User: The target is a DUF3703 domain-containing protein from Gammaproteobacteria.

Target sequence: MSKFAKRIAPYVKSELEKADQLQKSGDYALAFTHLENAHVLGQAATYWHVKVHILMLRWGIKKNDRHEIFGQLIRIIGAAALTAIKGVPTGNTGGSNVSPIAVMPIKPEHEAIITMLKDKH

Starting minibinder: DIIKDLEKFIEEKEKQHKDMKDNPDEFYKDPDGNITPESMKLYIAALFIFRVQIDFLEALLKFLKKEAQ

Here is the predicted structure of the unmutated complex.
């Protein structure tokens, strides 16, 4: 795992834990919002990028959302390939309704975290 | 019907792929909004990966149709 992947891990894990708790309590919509946050934070690190899409796939399966299931299957392929060549679009939330190359506005709190951790040695 | 849902999803992705292929000016840009040799290489790679993704879905569709026989 890269230095950035280790440094961003607490922030990504925090969003993933919130998503897991909300999904278990039945709040699928809010759970997915936290998966989207995790995607924005972690997409520059191959490990987290692929893991978030796997969890989005699990979300789609449990929700019986076939569009999300199909979208996440191909996004796992894209995460593995495009992250390795550093072709990830800033701010992309990762859902099947979002173009995989769409650059999107980052929440200021996420931008601050990402910028701080990328500059650190 | 999972087969019909997958066929519709593949059709959607084929249209998106064609749009990406036909409109390179919309998709060549780097994060700063510039078209560079590097952003063109990323576009070509992304277009190729999109083709691979669609091919995967077509293979999945073929498998599901065979299981339905």
């Amino acid at each position: 795992m890269s230095k950035f992947a280790k440094r961003i891990a607490p922030y990504v894990k925090s969003e993933l834990e919130k998503a897991d708790q909300l999904q278990k309590s039945g709040d699928y919509a809010l759970a997915f919002t936290h998966l989207e946050n995790a995607h924005v934070l972690g997409q520059a690190a191959t490990y987290w990028h692929v893991k978030v899409h796997i969890l989005m796939l699990r979300w789609g399966i449990k929700k019986n959302d076939r569009h999300e299931i199909f979208g996440q299957l191909i996004r796992i392929i894209g995460a593995a390939a495009l992250t390795a060549i550093k072709g990830v679009p800033t701010g992309n939330t990762g859902g099947s309704n979002v173009s995989p190359i769409a650059v999107m506005p980052i929440k200021p709190e996420h931008e601050a975290i990402i910028t701080m951790l990328k500059d650190k040695h | 019907d999972i087969i019909k849902d997958l066929e519709k999803f593949i059709e959607e992705k084929e249209k998106q792929h064609k749009d990406m292929k036909d409109n390179p000016d919309e998709f060549y840009k780097d994060p700063d909004g510039n078209i560079t040799p590097e952003s063109m290489k990323l576009y070509i790679a992304a277009l190729f990966i999109f083709r691979v993704q669609i091919d995967f879905l077509e293979a999945l569709l073929k498998f599901l149709k065979k299981e339905a026989q």

Model: All structures and binding outcomes here come from a structure prediction model, and none is measured in an experiment.

User: What does A46W/V52I do to the binder?

Model: Both positions are in helix 2, where A46 grazes the target's L82 and I101 and V52 makes no consistent contact. The candidate scores above the starting design and becomes the reference. W46 rests against target L82, P100 and I101 and hydrogen-bonds to the G87 backbone. I52 brushes target I77, and the binder's F50 gains contact with P100. Tryptophan plausibly helps by reaching loop residues that alanine cannot, though the two mutations share the credit.

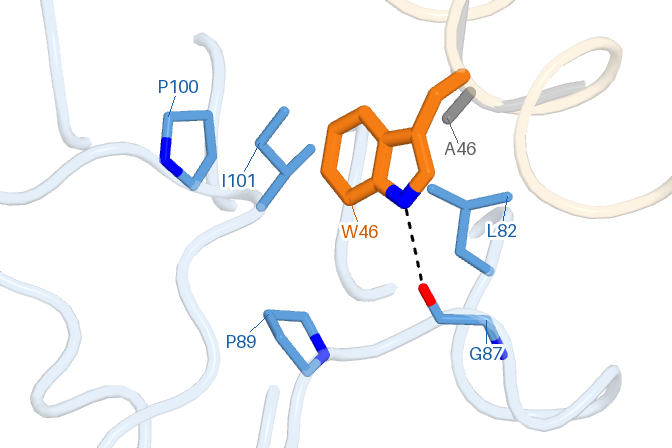
A46W is shown near target L82, G87, P89, P100 and I101, with the old side chain gray, the new one orange and target residues blue. Throughout, dashed lines are the polar contacts of just the one model drawn; a bond that most other predictions lack is treated as absent in the text.

User: How does F9Y/Q53Y fare on that reference?

Model: F9, in helix 1, lies against target H67, F70, G71 and I74. Q53, in helix 2, touches target I74 and I77 and hydrogen-bonds to the I74 backbone. This candidate scores far below the reference, and its placement on the target is uncertain. Both tyrosines add bulk, which may crowd the target's helix.

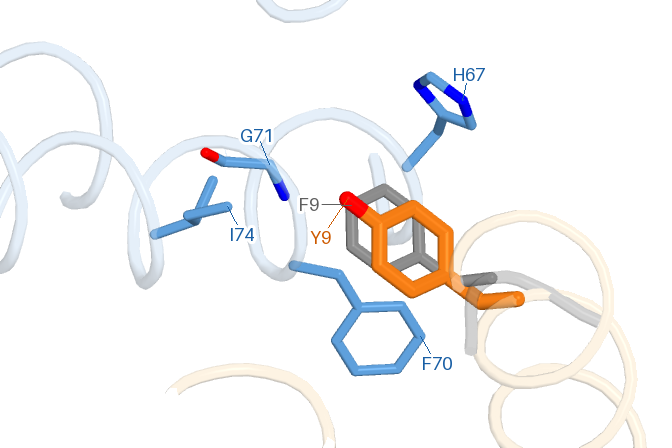
F9Y is shown with target H67, F70, G71 and I74.

User: What about W46Q alone?

Model: W46 contacts target L82, P100 and I101 and bonds to the G87 backbone. The candidate scores about level with the reference, which keeps W46. Glutamine preserves the hydrogen bond but gives up the packing, and the binder's F50 leaves P100. This suggests that the backbone bond matters more here than the large ring.

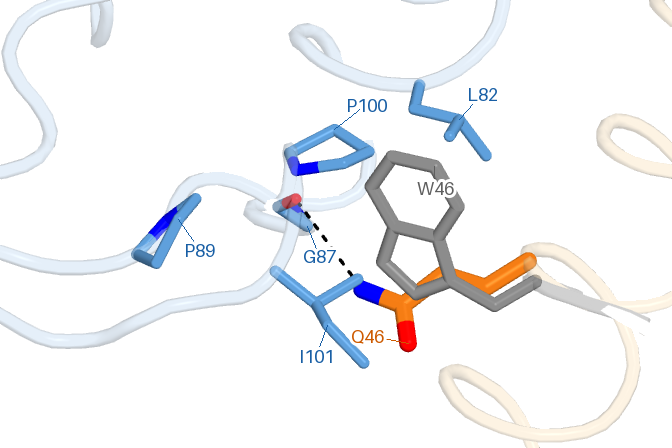
W46Q appears beside target L82, G87, P89, P100 and I101.

User: And F9V/L57M?

Model: F9 covers target H67, F70, G71 and I74, while L57 meets I74 from helix 2. The candidate is expected to be a much weaker binder. No reliable bound arrangement emerges, perhaps because valine is too short to replace the ring, although L57M may contribute.

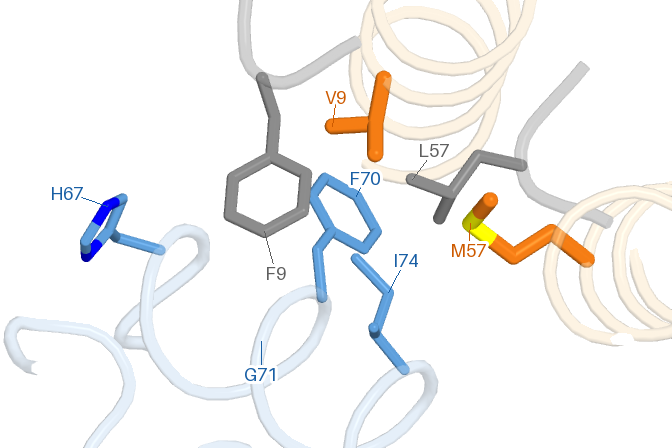
F9V/L57M is shown with target H67, F70, G71 and I74.

User: What happens with Q53L/F56V?

Model: Q53 bonds to the target's I74 backbone and touches I74 and I77, and F56, a turn along helix 2, leans on L73 and I77. The pair scores far below the reference. The binder has no dependable placement. Leucine cannot make a side-chain hydrogen bond and valine offers less nonpolar surface, so either loss could be responsible.

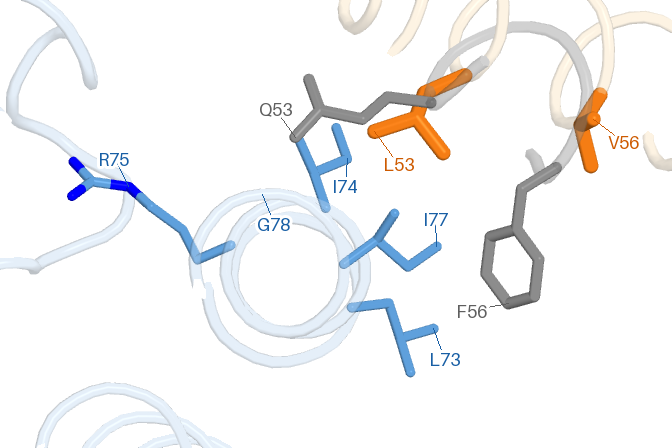
Q53L/F56V appears with target L73, I74, R75, I77 and G78.

User: How about F9L/F50M?

Model: F9 sits on the target patch around F70 and G71, and F50 in helix 2 touches target P100. A much weaker binder is expected, and the model cannot settle on a complex. Since W46Q loses the F50 contact at no apparent cost, F9L is the likelier cause.

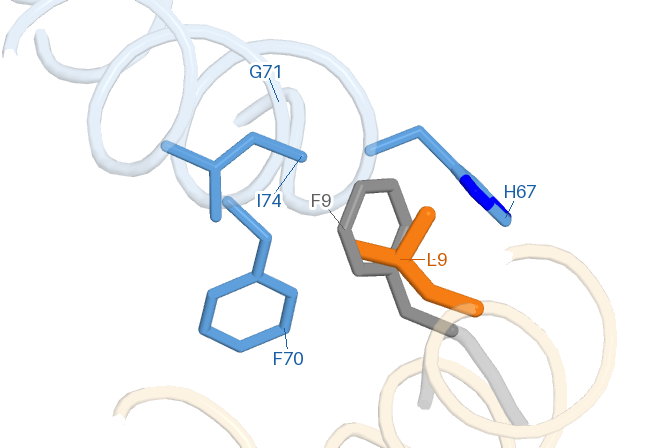
F9L is drawn beside target H67, F70, G71 and I74.

User: What does W46K/R51K do?

Model: W46 engages target L82, G87, P100 and I101, whereas R51, also in helix 2, has no regular target partner. The candidate scores far below the reference. K46 only skims L82 and lacks the G87 bond, K51 stays out of contact, and the binder's F50 loses P100. Given that glutamine is tolerated at 46, the missing bond or a charge beside nonpolar residues may be to blame, though R51K is not ruled out.

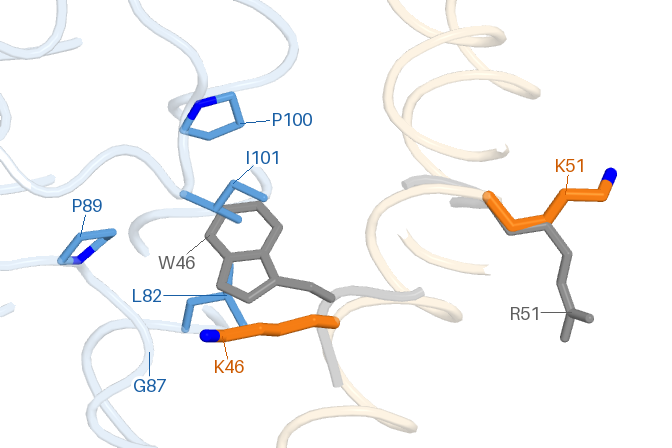
W46K/R51K is shown with target L82, G87, P89, P100 and I101.

User: And I2R?

Model: I2, at the start of helix 1, rests against the target's R66. This mutation alone scores far below the reference and leaves the binding geometry unresolved. It replaces a nonpolar contact with a positive charge beside another arginine, so repulsion is a reasonable explanation.

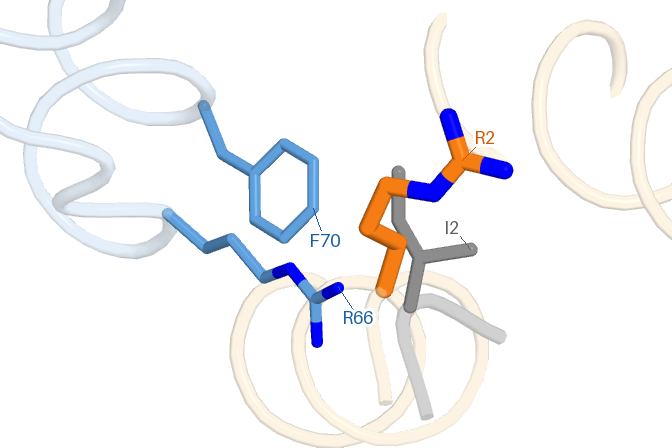
I2R is overlaid on the earlier design's pose, near target R66 and F70.

User: What comes of I52W?

Model: I52 in helix 2 has only a glancing contact with target I77. The candidate scores below the reference. W52 does press more fully against I77, so the contacts do not explain the drop. The large ring may simply be awkward to accommodate.

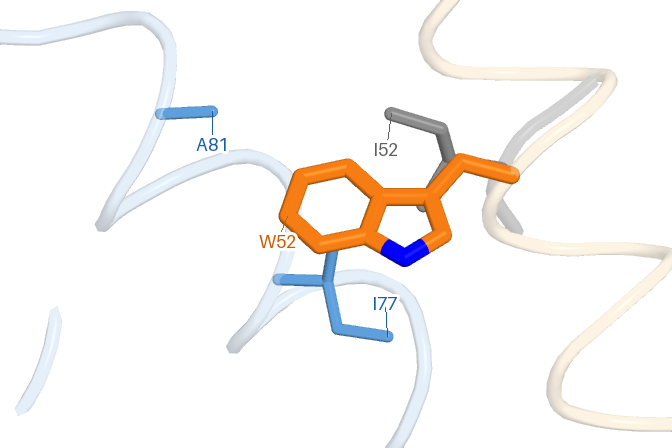
I52W appears beside target I77 and A81.

User: What about F9M by itself?

Model: The F9 ring spans target H67, F70, G71 and I74. With methionine, the design is expected to be a much weaker binder, and it has no trustworthy placement. This isolates position 9 and suggests that being nonpolar is insufficient. A flat ring probably suits the surface left open by G71, which has no side chain.

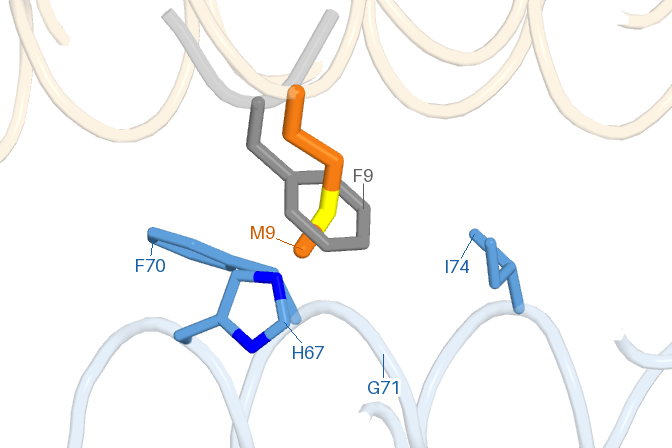
F9M is shown with target H67, F70, G71 and I74.

User: How does F9Y/L60V compare?

Model: F9 occupies that same patch, and L60 in helix 2 lightly touches target L73. The candidate scores far below the reference. Y9 still contacts target H67, F70 and I74 and bonds to the G71 backbone, while V60 makes no lasting contact. The binder also loses E12's hydrogen bond to H67, F50's contact with P100 and F56's with L73. The hydroxyl may shift the binder, or the smaller valine may loosen the packing near L73.

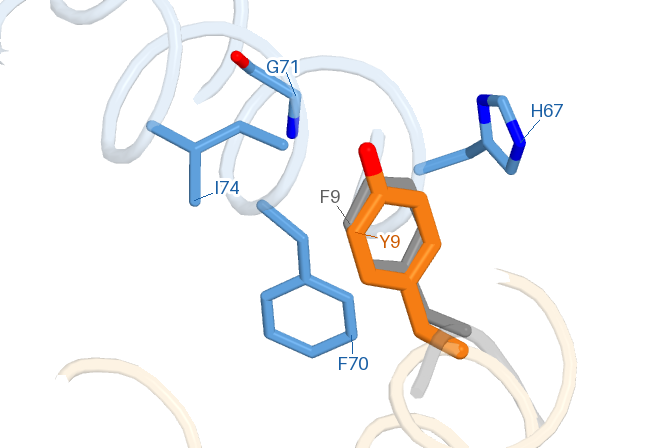
F9Y is drawn against target H67, F70, G71 and I74.

User: What is the effect of D1G/K13Q?

Model: D1, at the binder's tip, grazes target R66, and K13 in helix 1 lies against target I74. This candidate scores above the reference and takes its place. G1 and Q13 keep those same contacts and the binder's F50 loses P100, so the contacts offer no clear explanation. A neutral side chain may sit more comfortably beside I74, but neither mutation is tested alone.

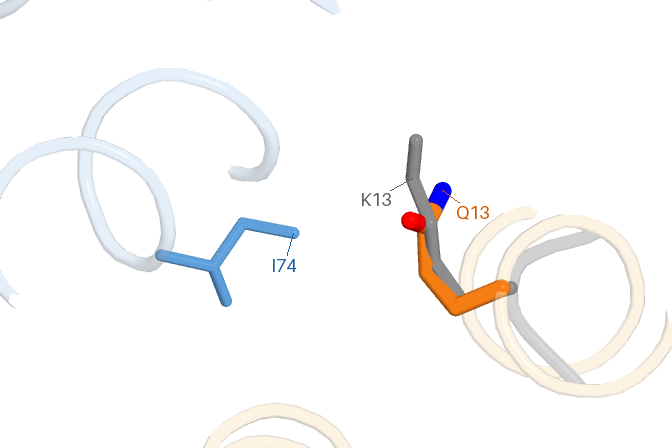
K13Q is shown next to target I74.

User: And F9G/L57M on this reference?

Model: F9 covers target H67, F70, G71 and I74, and L57 also touches I74. The result scores far below the reference, with no well-defined complex. Glycine removes the ring entirely and tends to destabilize helices, which probably matters more than the milder L57M.

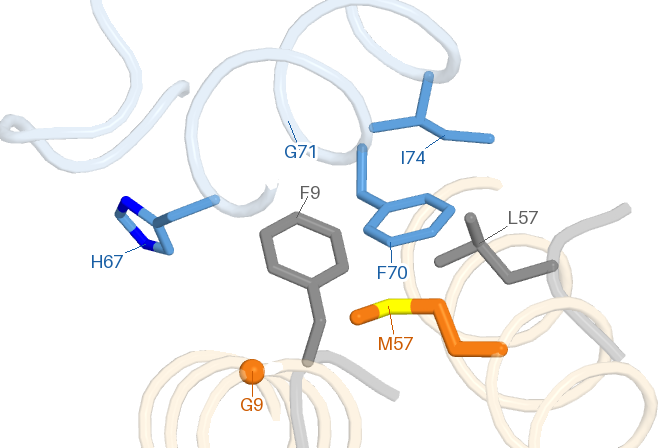
F9G/L57M appears with target H67, F70, G71 and I74.

User: What about L6Q/Q53M?

Model: L6 in helix 1 meets target F70, while Q53 touches target I74 and I77 and bonds to the I74 backbone. The candidate is expected to be a far weaker binder. Its position on the target is unclear. A polar group against F70 and the loss of Q53's amide are both plausible causes.

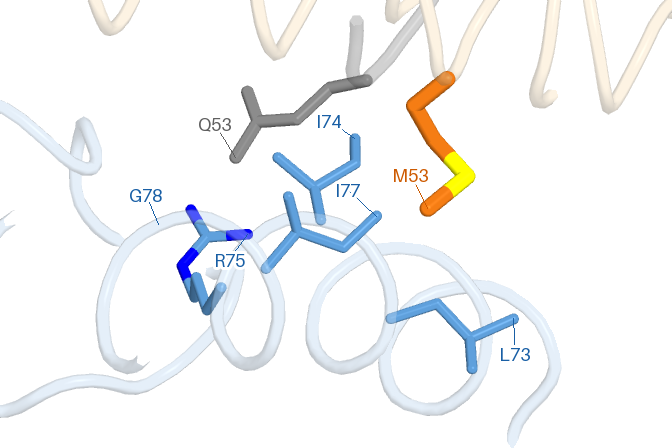
Q53M is shown with target L73, I74, R75, I77 and G78.

User: How does L6D do alone?

Model: L6 makes a nonpolar contact with the target's F70 ring. Aspartate there scores far below the reference, and the model cannot place the binder reliably. A short, charged side chain is costly to bury and less favorable in a helix, so this position probably needs nonpolar bulk.

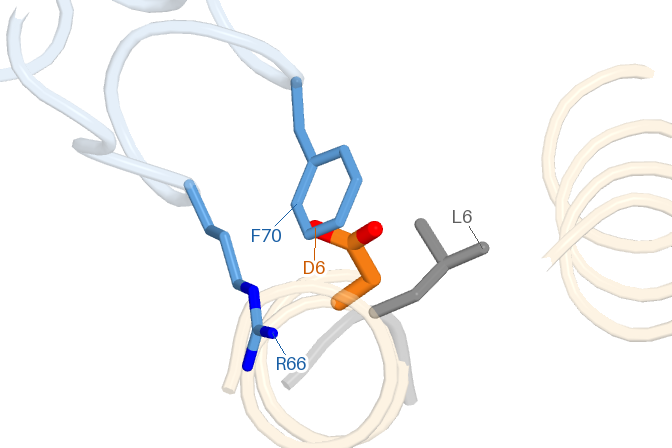
L6D is overlaid on the earlier design's pose, near target R66 and F70.

User: What does L42I change?

Model: L42 in helix 2 rests on I85 in a target loop. The candidate is expected to be a stronger binder and becomes the reference. I42 lies against target G87 instead. Because the two side chains are the same size, the gain likely comes from shape, with isoleucine's branch near the backbone fitting this loop better.

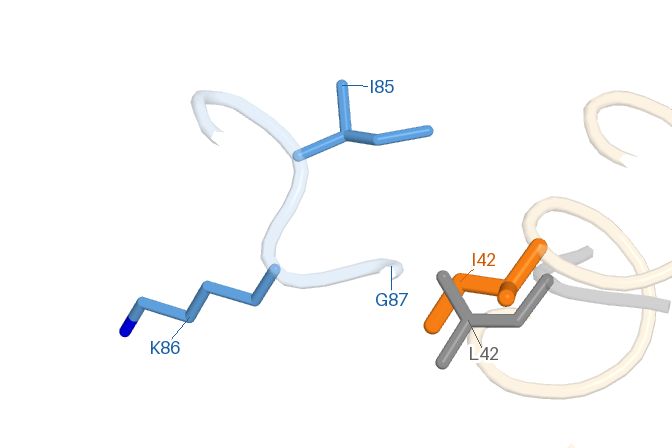
L42I is drawn beside target I85, K86 and G87.

User: And Q16L/E38R?

Model: Q16 in helix 1 just reaches target P100, and E38 in helix 2 has no stable target contact. The candidate scores about the same as the reference, so neither mutation is kept. L16 settles against P100, R38 bonds to the backbone of target I85 and K86, and the binder's F50 gains I101. These additions may only repay the cost of ordering side chains and displacing water.

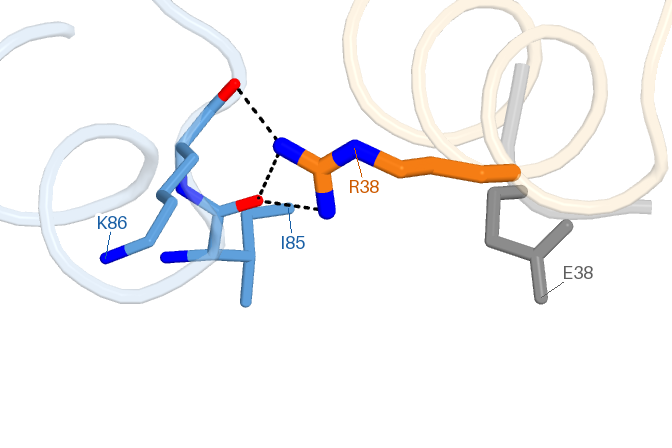
E38R appears with target I85 and K86.

User: How does F9M/I49F fare?

Model: F9 lies over the target patch around G71, and I49 in helix 2 fits against target A81 and L82. The pair scores far below the reference and yields no convincing bound structure. F9M alone has a similar effect on an earlier reference, so this says little about I49F.

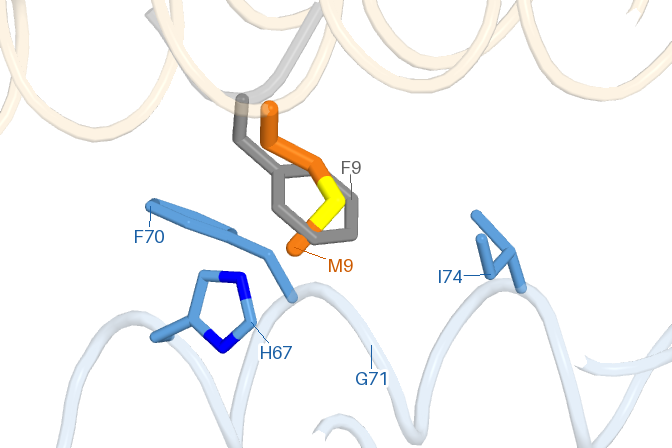
F9M is drawn with target H67, F70, G71 and I74.

User: What about G1W/I42V?

Model: G1 brushes target R66, and I42 sits against target G87. This candidate scores far below the reference. W1 and V42 keep the same partners, so the contacts leave the drop unexplained. Either a bulky, exposed ring at the tip or a shorter side chain at the loop could be the cause.

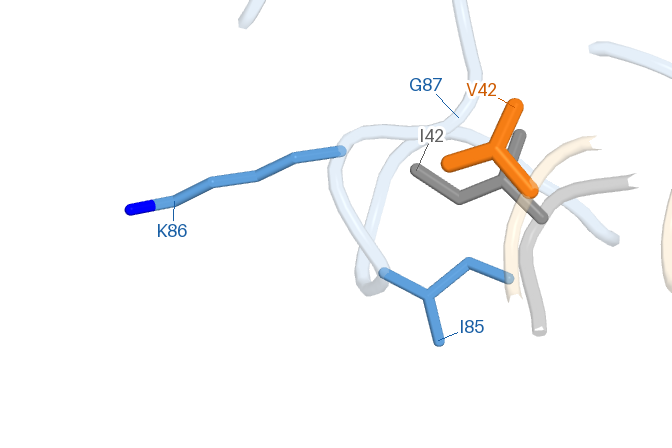
I42V is shown beside target I85, K86 and G87.

User: Which design comes out best overall?

Model: The reference carrying D1G/K13Q/L42I/A46W/V52I does. It scores far above the starting design, and its interface is predicted with confidence.

Its sequence is: GIIKDLEKFIEEQEKQHKDMKDNPDEFYKDPDGNITPESMKIYIAWLFIFRIQIDFLEALLKFLKKEAQ

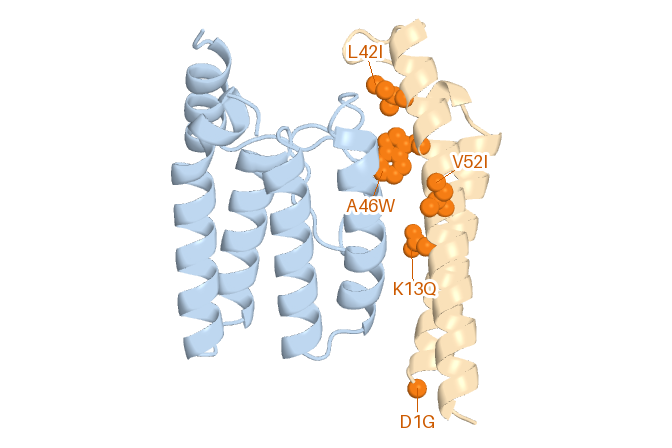
The whole final complex is shown with the target pale blue, the binder pale orange and the side chains that differ from the start as orange spheres.

User: What does this target want from a binder?

Model: The predictions favor a largely nonpolar face against the target's helical residues from R66 to L82. In binder helix 1, that means phenylalanine at 9, leucine at 6 against target F70, and isoleucine at 2 against R66. Alongside them, D5 forms a salt bridge with target R66, E12 bonds to H67, and Q13 touches I74.

In helix 2, they favor keeping Q53 for its bond to the target's I74 backbone, with nonpolar I49, F56 and L57 around it, though these are only changed in pairs. Toward the target's loops, they favor isoleucine at 42 and a side chain at 46 that can bond to the G87 backbone, either tryptophan or glutamine.

They disfavor replacing F9, placing arginine at 2 or aspartate at 6, and enlarging 52 to tryptophan. Lysine at 46 is also suspect. Extra contacts alone do not ensure stronger predicted binding.